The target is the helicase ATP-binding domain-containing protein of Prunus yedoensis var. nudiflora.

Target sequence, possibly a single domain: MNSLKLLFVCAPTGAGKIKIAMISILHEIAQHFKDGYLHKDEFKIVYVAPMQALAAEVTSTFSHRLSPLNMTVRELTGDMQLSKNELEETQMIVTTPEK

Starting minibinder: MKEEEEEEEEEELEELFEKYMNKLRARAEKKFREIDKKNGGKTIRIIMIPPEDMDEEDIKSFFKAAEKIIDLILDALQ

Here is the predicted structure of the unmutated complex.
């Protein structure tokens, strides 16, 4: 039987939520950095933010911080729809339950 | 003073939160098994940042919306 690799992280409330999320994201990325490069086809990160304003901030922050790794960060909020190809190309999806 | 009632309500809300989290996790794992059969070896890390101070209705709404979003993403990867 194949092992399941679906990992849930619920960050604690309070200050430092973005730092905790960054640590979790970096830990996941480290599991897939091997042979001198990042195996971007082995993982996806779904970040569920509590509000749209935070989702936009997270998308901007992590897009810049993860750019050196050539990771794609996309927001899935409001009326934005992603095609199947766009979802396959995206390593980090930022979304909010408030629609 | 009603501090004991407030602590009991917080404990009930925490139990409710864990109940919905377990349901969400079980549902997502079921869908992920179908993806894993077809694609193999992919890891999906879901990071959830819940709002602070949710009451019971907020918890239900949060997990209902999270379930739909996670289902949408997993279905698109099949």
């Amino acid at each position: 039987m194949n092992s399941l690799k679906l990992l849930f992280v619920c960050a604690p409330t309070g200050a430092g939520k973005i730092k905790i999320a960054m640590i979790s994201i970096l830990h996941e990325i480290a599991q897939h950095f091997k042979d001198g490069y990042l195996h971007k086809d082995e993982f996806k990160i779904v970040y569920v933010a509590p509000m749209q304003a935070l989702a936009a901030e997270v998308t901007s922050t992590f897009s810049h911080r993860l750019s050196p790794l050539n990771m794609t960060v996309r927001e899935l909020t409001g009326d934005m729809q992603l095609s199947k190809n766009e979802l396959e190309e995206t390593q980090m999806i930022v979304t909010t339950p408030e629609k | 003073m009603k501090e004991e009632e407030e602590e009991e309500e917080e404990e009930e809300l925490e139990e409710l939160f864990e109940k919905y989290m377990n349901k969400l996790r079980a549902r997502a794992e079921k869908k992920f098994r179908e993806i894993d059969k077809k694609n193999g070896g992919k890891t999906i890390r879901i990071i959830m940042i819940p709002p602070e101070d949710m009451d019971e209705e907020d918890i239900k709404s949060f997990f209902k919306a999270a379930e739909k979003i996670i289902d949408l993403i997993l279905d698109a990867l099949q």

All structures and outcomes here were computed, and no affinity was measured.

## Variant 1

Predicted affinity for the target improved after R45K+M48I. On the binder's strand, K45 kept arginine's salt bridge to target E28 and hydrogen bond to S24, and also bonded to the S24 backbone. I48 met target F8 and V48 as methionine had. Its branched side chain may have suited the strand, but neither swap was isolated. Both were carried forward.

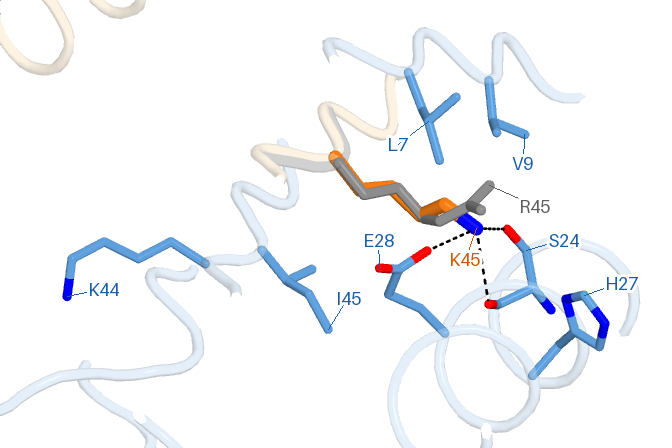
R45K near target L7, S24 and E28, with the old side chain gray, the new one orange and target residues blue. Throughout, dashed lines are the polar contacts of just the one model drawn; the text goes by what most predictions agree on, which may be fewer bonds.

## Variant 2

All told, the K42L variant was predicted to bind more strongly. Lysine at this strand position had put a positive charge close to target K44. Leucine kept the contact with target F43 and probably relieved that repulsion, while binder D36 and G40 gained polar links to target K5. The swap was kept.

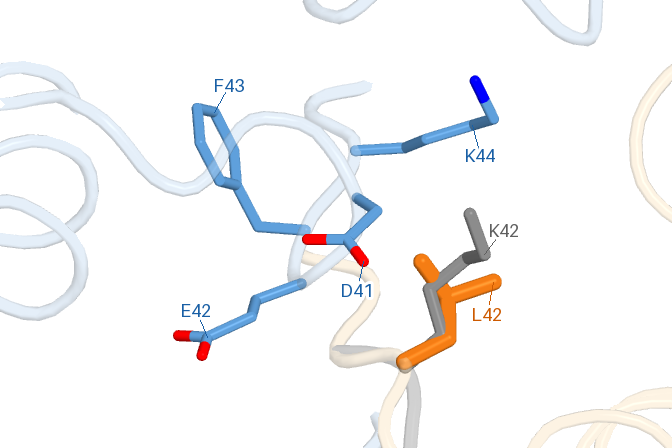
K42L beside target F43 and K44.

## Variant 3

L24W+A28K, in the binder's first helix, strongly disfavored predicted binding. Both original residues had rested against target F8, and the variant could not be placed reliably. A bulky ring and a charged chain may have been too much for that nonpolar patch.

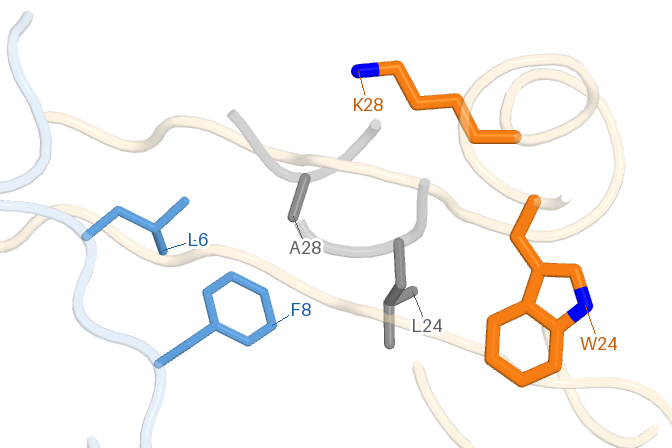
L24W+A28K laid onto the earlier pose, near target L6 and F8.

## Variant 4

K45R seemed to leave predicted affinity intact. Arginine lost the bond to the target's S24 backbone but retained the links to the S24 and E28 side chains. Either positive residue apparently suited this site, and the best design so far kept lysine.

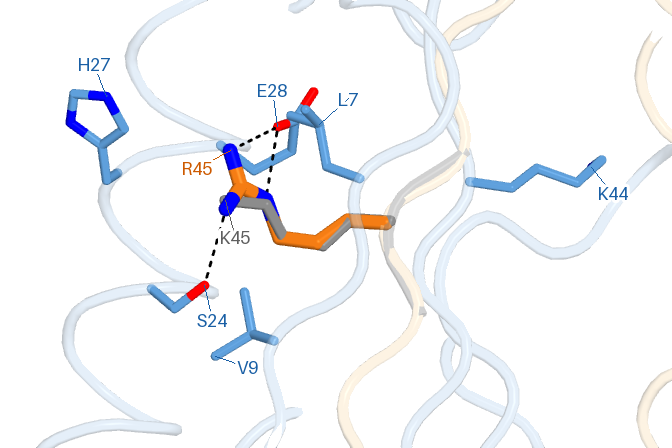
K45R near target L7, S24 and E28.

## Variant 5

Predicted affinity was essentially unchanged after F32Y, in the first helix. Tyrosine preserved phenylalanine's contacts with target K5 and L6 and reached L4, while binder D36 and G40 lost their links to K5. Gains and losses may have balanced, and the swap was not kept.

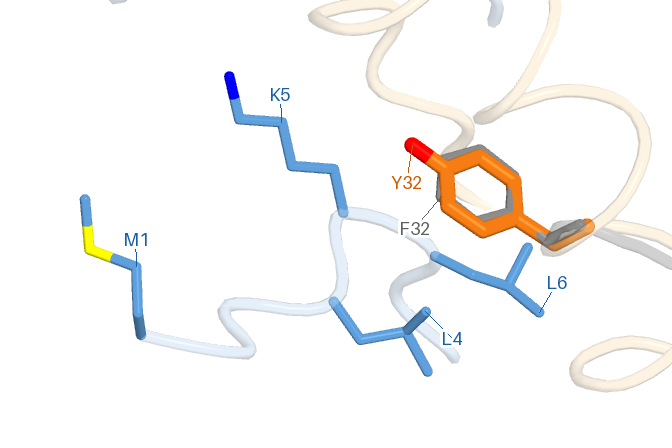
F32Y beside target L4, K5 and L6.

## Variant 6

The L42V+F62I+L72R+L77Y variant was predicted to bind more weakly. On the strand, the shorter V42 only grazed target F43, and the polar links to target K5 disappeared. In the second helix, I62 and Y77 retained contact with target P97 and K44, respectively, and R72 reached target L82 and L87. Looser packing at binder position 42 was a plausible cause, though not an isolated one.

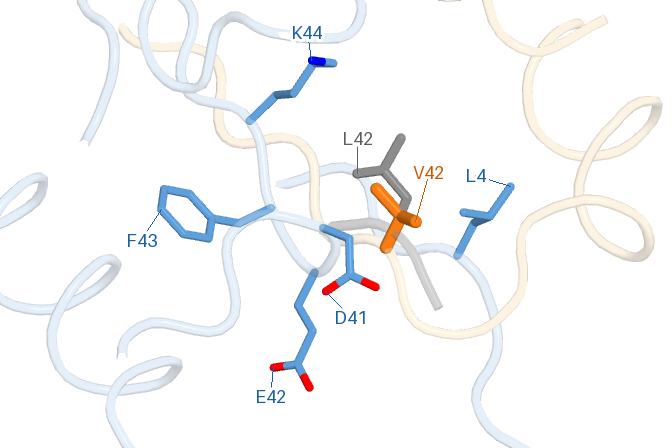
L42V near target E42, F43 and K44.

## Variant 7

I46N+A65M strongly disfavored binding in the prediction, which yielded no dependable complex. Binder I46 had nestled against target L6 and F8 while its backbone paired with L7 and V9. Polar asparagine probably suited this greasy site poorly, although methionine might also have crowded target P97, which A65 had touched from the second helix.

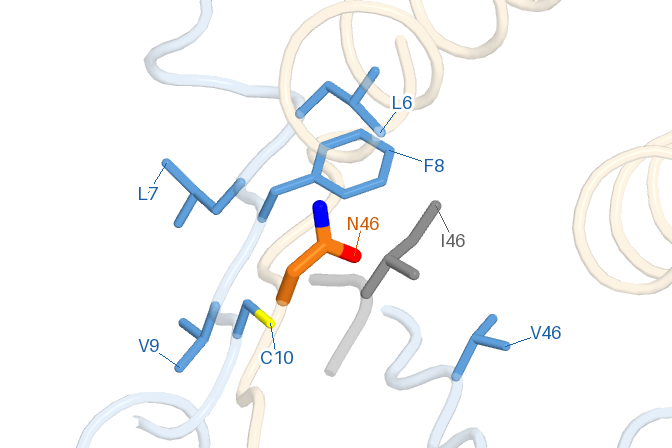
I46N laid onto the earlier pose, near target L6 and F8.

## Variant 8

L24I+E29L+I44K+I47L seemed to diminish predicted affinity sharply. The binder shifted, and its positions 24, 29 and 44 lost steady contact with the target. I44 had lain against target L6, and I47 against I25 and Y47, each also pairing through its backbone. L47 merely brushed target F8. A charge in the strand's nonpolar face may have disrupted the pairing, but the swaps could not be separated.

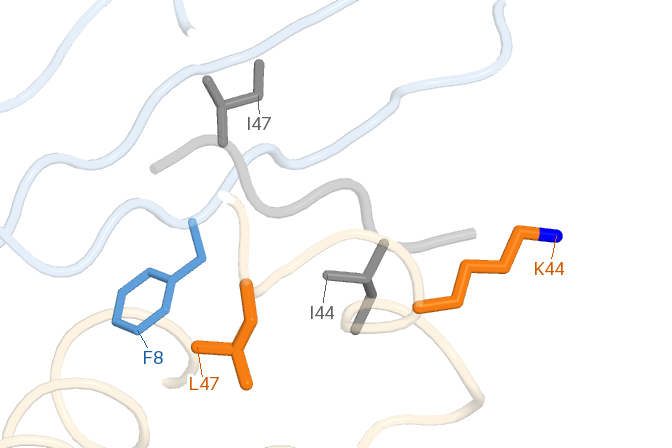
I47L and I44K near target F8, with the old binder laid onto the new pose.

## Variant 9

Predicted affinity fell after M21Y+L77V. In the first helix, tyrosine touched target F8 and C10 just as methionine had. In the second, valine largely gave up leucine's contact with target K44. That shorter reach may have mattered, as may the loss of binder G40's bond to target K5.

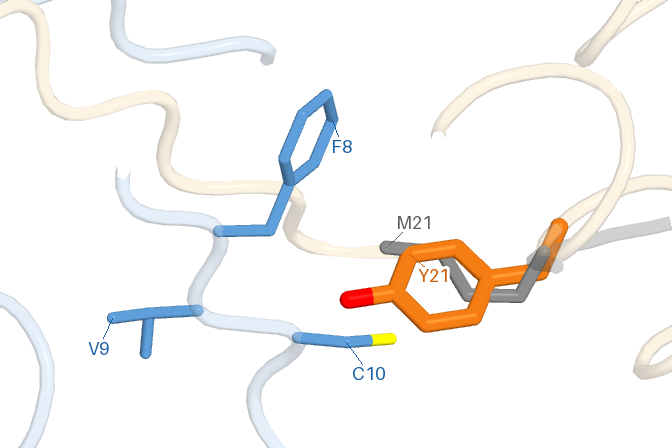
M21Y beside target F8 and C10.

## Variant 10

Overall, the M21V+G40D+T43E+I49W variant bound more weakly in the model. Binder V21 no longer reached target F8, and D40 lost the loop's bond to target K5. On the strand, E43 bonded to target H32 but brought negative charge near E28. W49 exchanged target K17 for A11, A15, I20 and A21. Its wider contact apparently could not offset the other changes.

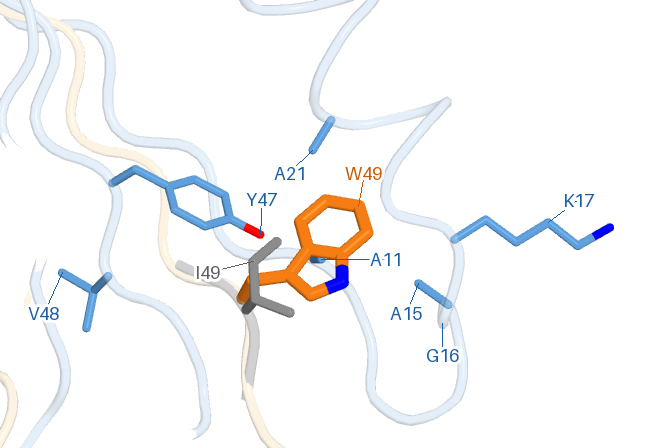
I49W among target A11, A15, A21 and Y47.

## Variant 11

F32L+L42F disfavored predicted binding. Binder L32 touched target L4 in place of K5, while F42 spread across target L4 and D41 through K44 and paired with the K5 backbone. Binder A28 lost target F8, and D36 and G40 lost K5. Moving the aromatic bulk from helix to strand may have disturbed their joint fit.

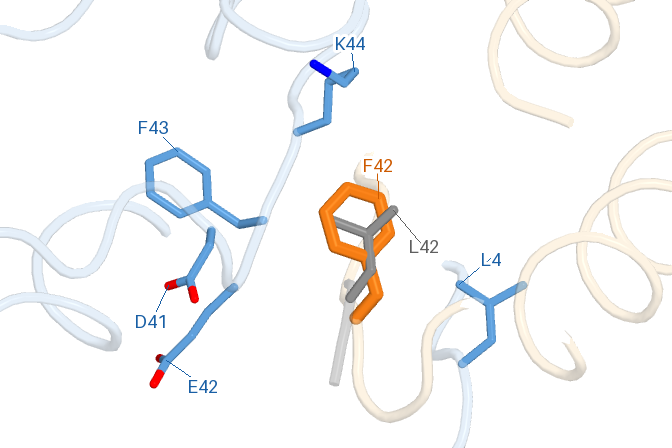
L42F near target L4, F43 and K44.

## Variant 12

F32M+G40Y appeared to diminish predicted affinity. Binder M32 contacted target N2 through L4 instead of K5 and L6, and Y40 lacked glycine's backbone bond to K5. The loop may have needed glycine's flexibility, or the helix its aromatic ring.

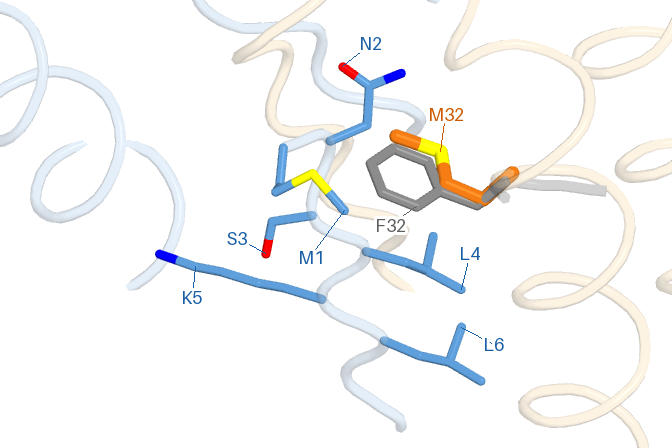
F32M beside target residues M1 through L6.

## Variant 13

Predicted affinity remained about the same after L72A+A76L, in the second helix. Alanine gave up a faint contact with target L76, while the new leucine settled against target L87. This edge of the interface seemed tolerant, and neither swap was retained.

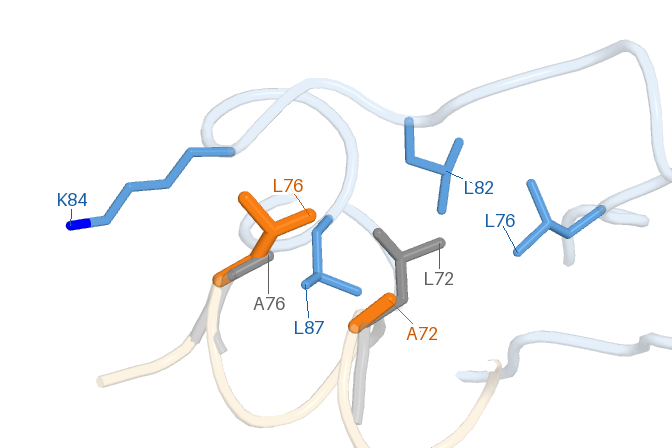
A76L and L72A near target L76, K84 and L87.

## Variant 14

All told, the F17H+L24I+R25N+I44N variant was predicted to bind far more weakly, with no trustworthy placement on the target. In the first helix, F17 had met target C10, and L24 and R25 had covered F8. On the strand, I44 had met target L6. Making this surface more polar probably undermined its packing, though no single swap could be blamed.

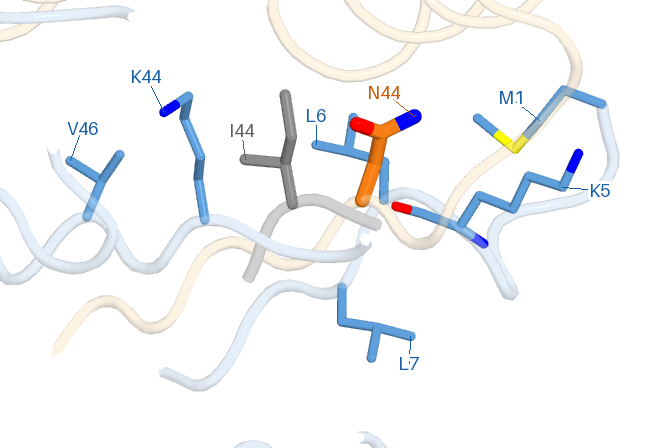
I44N laid onto the earlier pose, near target K5, L6 and L7.

## Variant 15

G41S+K45R+I49Q+F62M favored predicted binding. At one end of the binder's strand, serine hydrogen-bonded to target S3, where glycine had made only fleeting contacts nearby. At the other, glutamine kept isoleucine's contacts with target K17, Y47 and P50 and added a hydrogen bond to Y47. In the second helix, M62 reached target V48 as well as P97. R45 preserved the salt bridge to target E28.

Since K45R alone had been neutral, the gain probably came from among the other swaps. This variant became the best design so far.

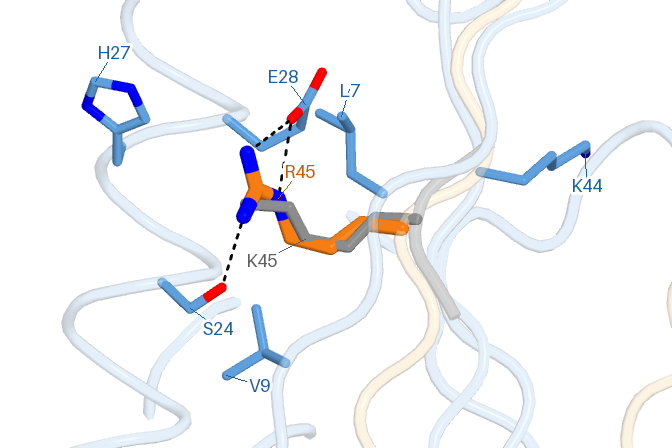
K45R beside target S24, H27 and E28.

## Variant 16

E29I seemed to leave predicted affinity as it was. Glutamate and isoleucine alike only skimmed target L4 from the first helix, so the added hydrophobicity apparently had little to engage. The swap was not kept.

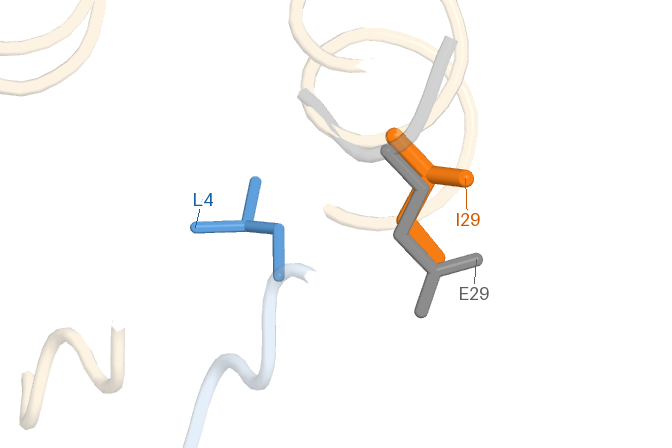
E29I near target L4.

## Variant 17

Predicted affinity was reduced after L42A+I73L. Binder A42 kept the backbone pairing with target S3 and K5 but lost leucine's contacts with L4 and F43. In the second helix, L73 still met target K44 and I93. The lost packing at binder position 42 was the likelier cause, echoing the valine variant, though neither case isolated it.

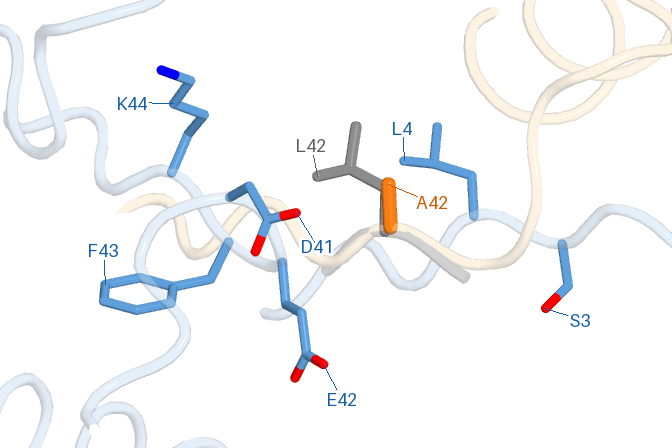
L42A near target L4 and F43.

## The final design

Variant 15 was the best overall and was predicted to bind far better than the start, with a confidently modelled interface. It carried G41S+K42L+M48I+I49Q+F62M, with position 45 back at arginine.

Final sequence: MKEEEEEEEEEELEELFEKYMNKLRARAEKKFREIDKKNGSLTIRIIIQPPEDMDEEDIKSMFKAAEKIIDLILDALQ

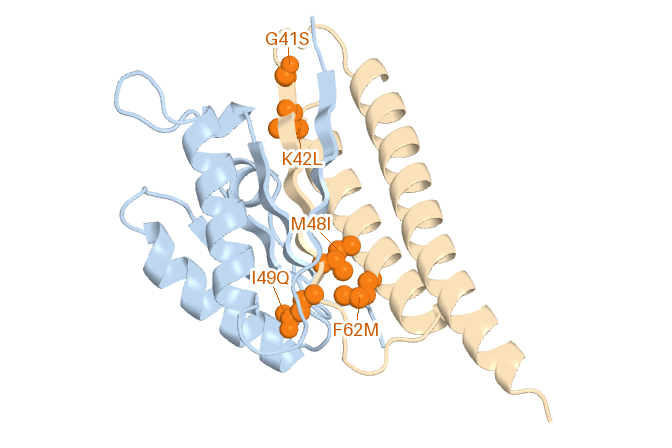
The final complex, with the target pale blue, the binder pale orange and side chains that differ from the start as orange spheres.

The predictions favored a binder strand, positions 42 to 49, paired along its backbone with target S3 to A11 on one side and E42 to V48 on the other. The favored strand had isoleucine at 44 and 46 against target L6 and F8, and at 47 against I25 and Y47. It had lysine or arginine at 45 for target E28, and leucine at 42, whose benefit over lysine was the only gain isolated to one swap. Serine at 41 and glutamine at 49 offered hydrogen bonds to target S3 and Y47, although their separate worth was unknown.

Around the strand, the models favored binder M21, L24 and R25 covering target F8, an aromatic residue at 32 and glycine at 40. In the second helix, nonpolar M62, I69 and I73 lay against the target surface that included V46, V48, I93 and P97.

The largest predicted losses all came from combined swaps that put polar, charged or bulky residues against target L6 and F8. Those are the changes the predictions most discouraged, followed by positive charge near target K44 and, less certainly, negative charge near target E28 or a side chain smaller or larger than leucine at binder position 42.